# Designing a minibinder for a Flavobacterium SnoaL-like protein

A phenylalanine sits midway along the strand that this target, a SnoaL-like domain-containing protein from Flavobacterium, offers to a 73-residue minibinder. All structures and binding changes described here are computational predictions, not experimental observations.

Target sequence: MKTKILILFLSISLNLLSQNNTDNYKIMLDSAIIINLNRSYDHYNQELKKDIKTDNWKSYISEYSNRLENIYLIDNSYNPFYLNKNKQDLYNFKNVDLYKKKNKKLLKKGINAWKISSNLDNNKLTITIIDFLITFNNGKYNFANGGGSTTIFEYNCNKMSWELIDSIINGI

Starting binder: KLAKEPKEIKVEPHPVHDRYVAYLYFESEDNPNITFIAAVKVVKDKETGEFTYSIADDRIKKEHIDQVIKLLE

That phenylalanine is F143. The binder's third strand pairs with the target backbone at Y141, F143 and N145, while a binder loop carrying V16 and H17 rests against the target's helical residues E47, N56, W57 and Y60. Each variant is built on, and compared with, the best design so far, called the template.

## 1. What does T35D do in the paired strand?

T35D is expected to reduce affinity. Binder D35 keeps the backbone pairing and adds a salt bridge to target K140, but contacts with target N56, Y78 and F132 disappear. Aspartate suits strands less well than threonine, which may outweigh the new charge pair.

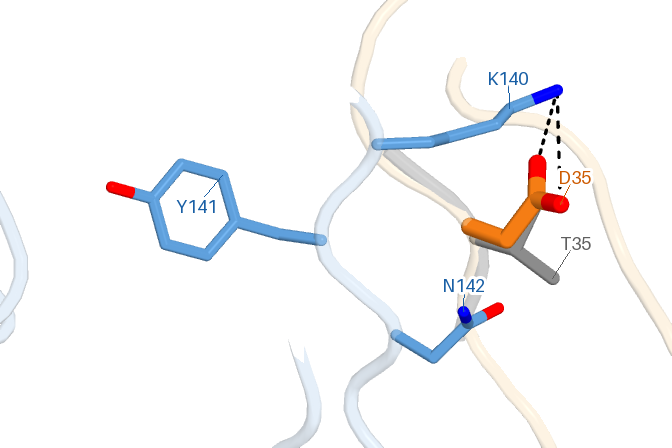
T35D beside target K140, Y141 and N142, with the old side chain gray, the new one orange and target residues blue. Here and below, any dashes link polar atoms that lie close in one sampled model; the discussion ignores those that don't recur across predictions.

## 2. How do F36H and I37Q fare together?

The pair is expected to reduce affinity. Binder F36 touches target Y78, F132 and F143, whereas histidine reaches only F143. Binder Q37 keeps the strand pairing but no longer lies against target N142. Lost hydrophobic contact is a plausible cause, from either mutation or both.

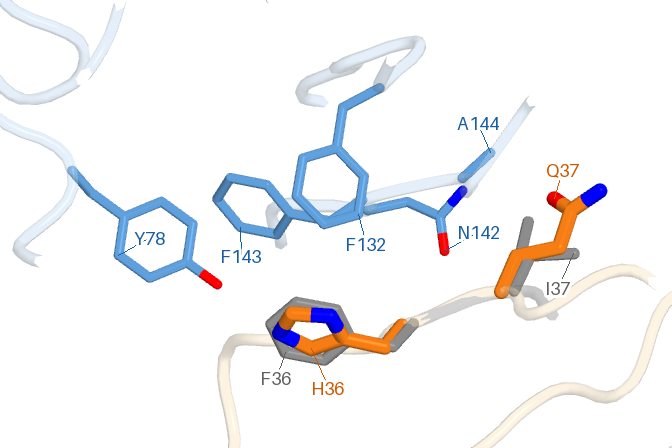
F36H and I37Q with target Y78, F132, N142, F143 and A144.

## 3. What follows from V16I with I37N?

This variant is expected to reduce affinity sharply. In the template, binder V16 nestles against target N56, W57 and Y60, and binder I37 against target N142 and A144. The variant cannot be placed reliably on the target, so no new contacts explain the loss.

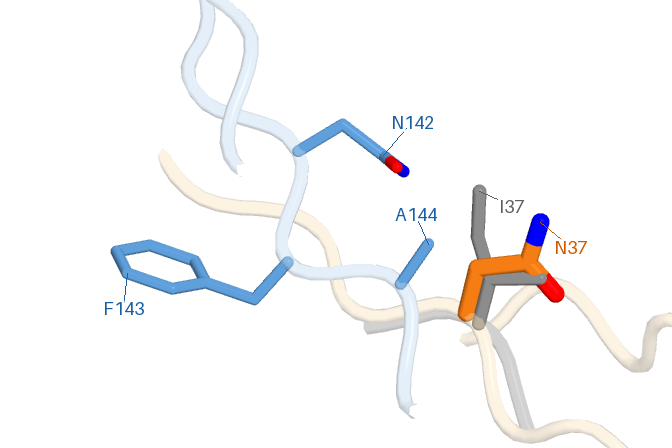
I37N near target N142, F143 and A144.

## 4. What does H17Y change in the loop?

H17Y is expected to leave affinity about the same. Like histidine, the binder's tyrosine hydrogen-bonds to target E47 and leans on Y60. It adds a bond to target H43, while binder V16 loses touch with target N56. Either polar ring seems able to serve here.

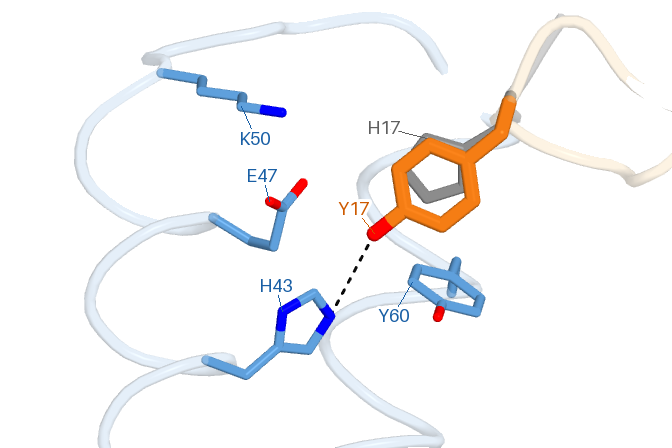
H17Y among target H43, E47, K50 and Y60.

## 5. What if H17Y comes with I37T?

Together they are expected to enhance affinity, and this variant becomes the template. Binder Y17 retains target E47 and Y60. Threonine is branched like isoleucine, suiting a strand, but its hydroxyl lets binder T37 hydrogen-bond to target N142, as binder T35 now does too. The gain comes despite binder F36 leaving target Y78 and F132. Since H17Y alone is neutral, I37T probably matters, alone or in combination.

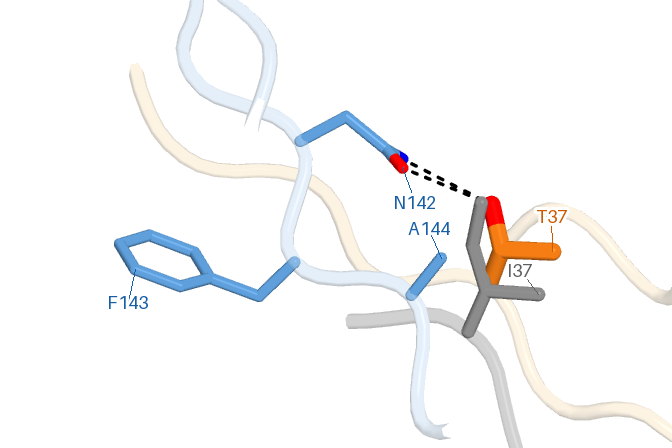
I37T beside target N142, F143 and A144.

## 6. How does F36L affect the strand?

A large drop in affinity is expected from F36L. Binder L36 still touches target F143, as the phenylalanine does, so the contacts alone do not explain it. A broad, flat ring may cover this aromatic surface better than leucine can.

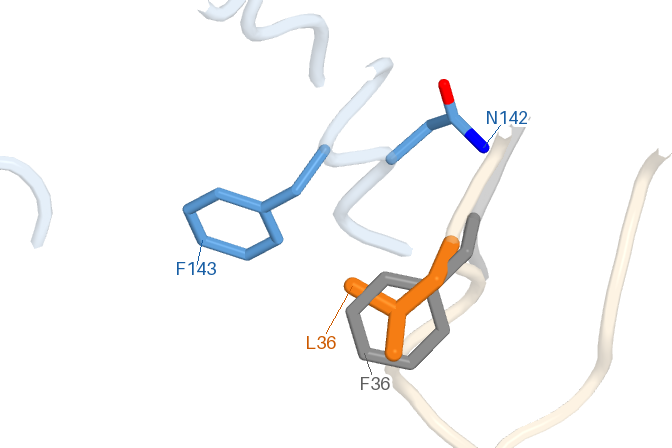
F36L next to target N142 and F143.

## 7. What happens with V16E and A56L?

These mutations are expected to reduce affinity greatly. Binder L56 settles against target N170, G171 and I172, a region alanine only grazes. However, binder E16 gives up valine's contacts with target W57 and Y60, and binder Y17 loses its partners too. A charge beside those rings may dislodge the loop, though A56L could contribute.

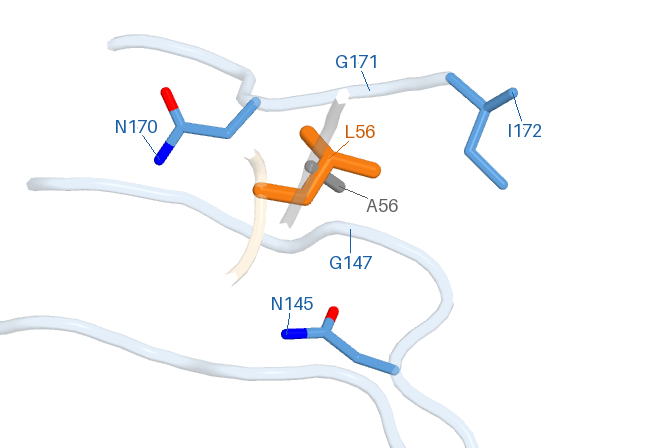
A56L with target N145, G147, N170, G171 and I172.

## 8. What comes of pairing P32E with F36L?

Affinity is expected to fall steeply. Binder position 32 only brushes target K140, as proline or glutamate, so no salt bridge forms. Binder L36 now scarcely reaches target F143. The result resembles F36L alone, suggesting that the glutamate cannot make up for the missing ring.

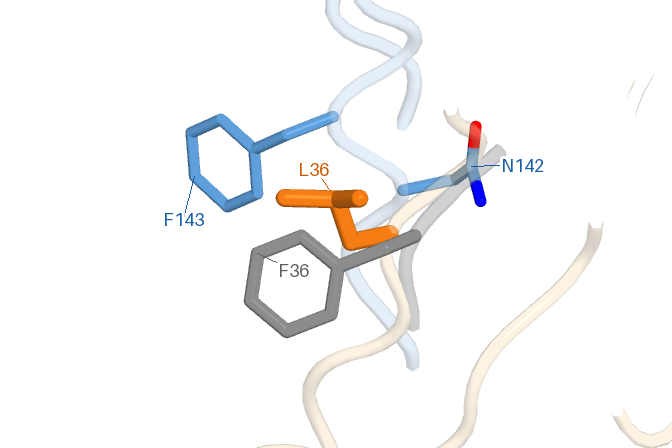
F36L alongside target N142 and F143.

## 9. Where do Y17F and N33G lead?

They are expected to reduce affinity. Binder F17 stays against target Y60 but lacks the hydroxyl that bonds to E47. Binder G33 keeps its backbone bond to target Y141. The missing hydrogen bond may be responsible, as may glycine's added flexibility.

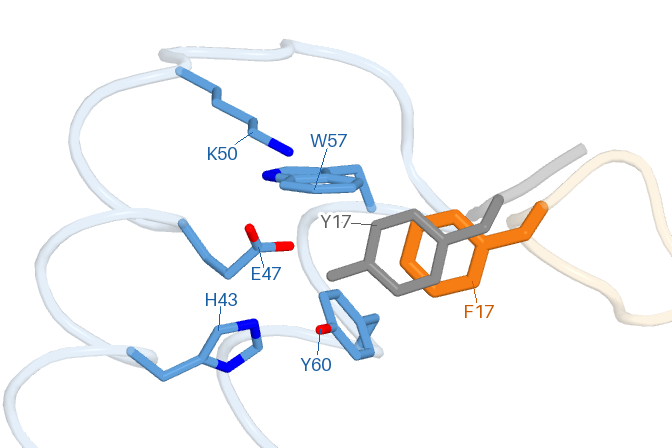
Y17F among target H43, E47, K50, W57 and Y60.

## 10. What is the effect of E27D?

Essentially no change in affinity is expected. This residue in the binder's second strand makes only glancing contact with target K140 in either form. Shortening a peripheral side chain while keeping its charge appears to matter little.

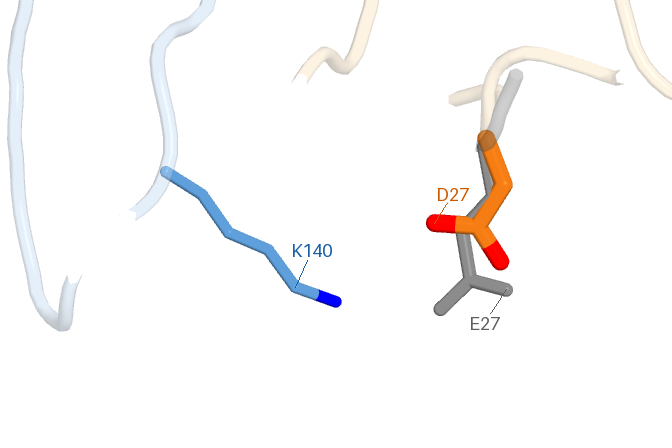
E27D near target K140.

## 11. And E27D together with T37A?

Affinity is expected to hold roughly steady, so the template keeps E27 and T37. Binder D27 drifts from target K140. Binder A37 loses the hydrogen bond to target N142 but keeps the strand pairing and contact with A144, while binder A39 gains a backbone bond to target N145. The hydroxyl thus seems dispensable, and compactness may count for more.

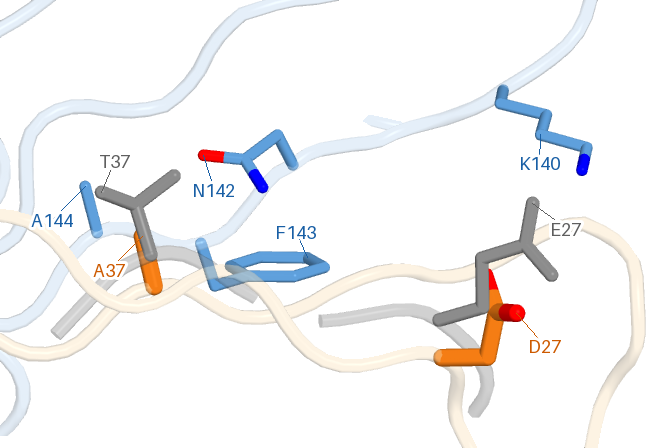
T37A and E27D with target K140, N142, F143 and A144.

## 12. How does the loop respond to Y17S and R19L?

The two are expected to reduce affinity substantially. In the template, binder Y17 engages target E47 and Y60, and binder R19 hydrogen-bonds to the backbone of target I172. Neither replacement holds a lasting contact. Serine is probably too short and leucine has no side-chain donor, but their effects cannot be separated.

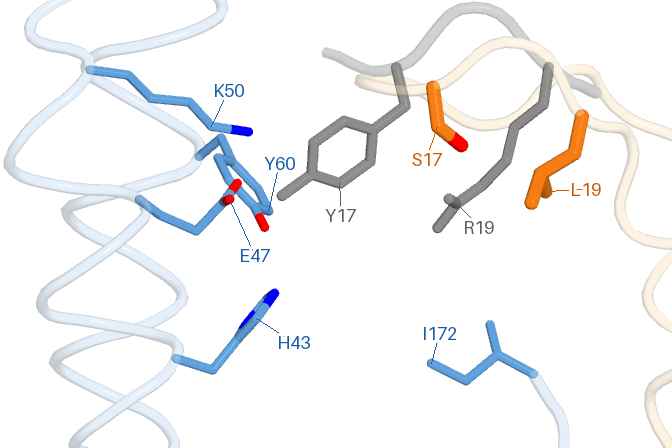
Y17S and R19L with target H43, E47, K50, Y60 and I172.

## 13. What do N33D and T37I do together?

This combination is expected to reduce affinity. Binder D33 keeps its backbone bond to target Y141 and leans on K140. With isoleucine back, binder F36 regains target Y78 and F132, but binder positions 35 and 37 both lose their hydrogen bonds to target N142. This largely reverses the changes in variant 5, hinting that isoleucine fits less well.

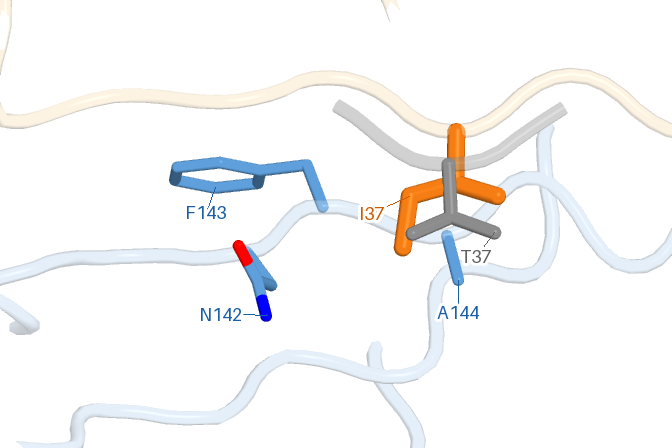
T37I beside target N142, F143 and A144.

## 14. What does H14W bring to the loop?

H14W is expected to have little effect on affinity and is not carried forward. Binder H14 touches target Y60, whereas tryptophan finds no stable partner. Binder Y17 gains a hydrogen bond to target K50, which may offset that loss.

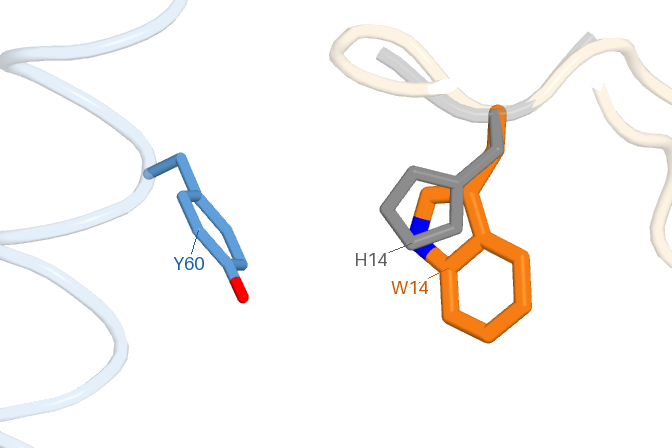
H14W near target Y60.

## 15. What about N33D with I55V?

The pair is expected to enhance affinity and both mutations enter the template. Binder D33 makes the same backbone bond to target Y141 as asparagine, and binder position 55 has no persistent target contact before or after. The contacts leave the gain unexplained. Attraction toward target K140 or a subtle change in the binder's own packing might contribute.

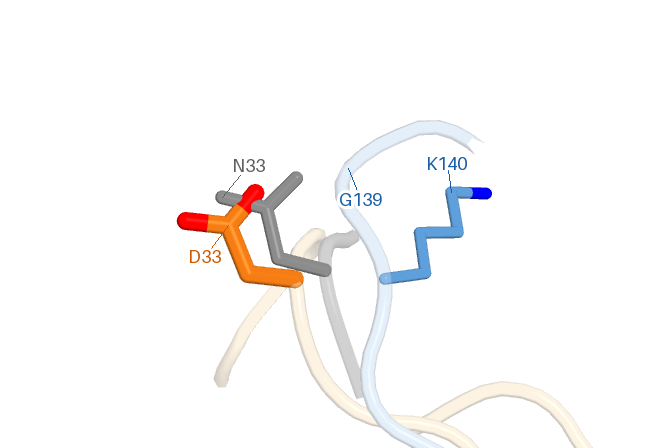
N33D near target G139 and K140.

## 16. How does F36W sit against the target?

F36W is expected to enhance affinity and is kept. The template's F36 touches only target F143, while tryptophan spans both F143 and F132. Its larger ring system probably covers more of this hydrophobic patch, consistent with leucine's poor showing.

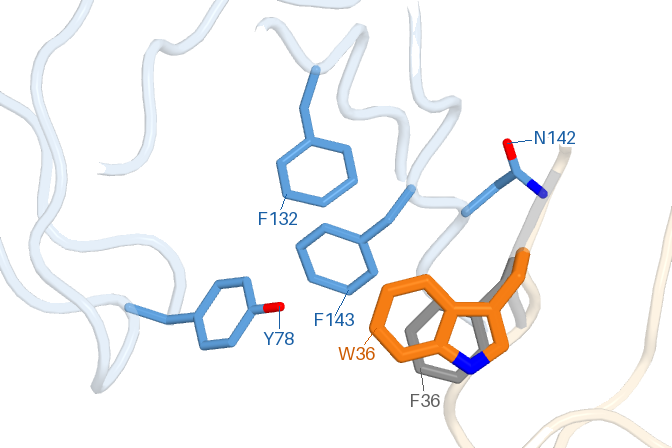
F36W with target Y78, F132, N142 and F143.

## What does this target want from a binder?

The best design carries H17Y, N33D, F36W, I37T and I55V. It is expected to bind much more strongly than the starting binder, with a confidently modelled interface.

Final binder: KLAKEPKEIKVEPHPVYDRYVAYLYFESEDNPDITWTAAVKVVKDKETGEFTYSVADDRIKKEHIDQVIKLLE

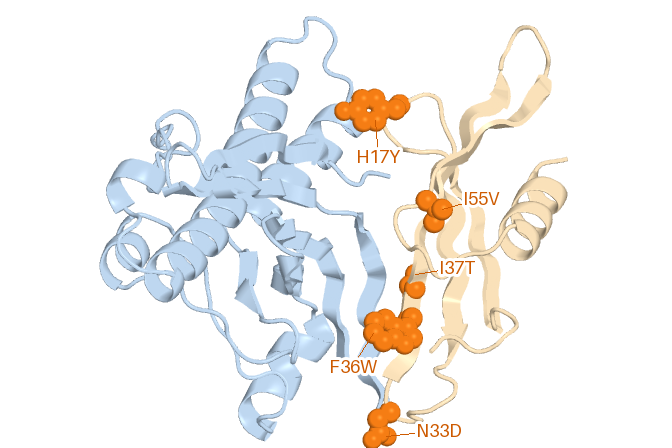
The final complex, with the target pale blue, the binder pale orange and side chains that differ from the start as orange spheres.

The predictions favor a binder strand whose positions 33, 35 and 37 pair with the backbone of target Y141, F143 and N145. Binder position 36 does best with a large aromatic side chain against target F132 and F143. Threonines at binder positions 35 and 37 suit target N142, although alanine is tolerated at 37.

In the binder loop, the predictions favor keeping valine at 16 against target W57 and Y60, a hydrogen-bonding ring at 17 for target E47 and Y60, and arginine at 19 for the backbone of target I172. Much of this evidence comes from paired mutations, as does the support for binder D33 and V55.

The clearest choices to avoid in the binder are leucine at 36 and aspartate at 35. Variants with glutamate at 16, serine or phenylalanine at 17, or glutamine or asparagine at 37 also fare poorly, though each carries a second mutation. An added salt bridge or extra packing does not by itself ensure better predicted affinity.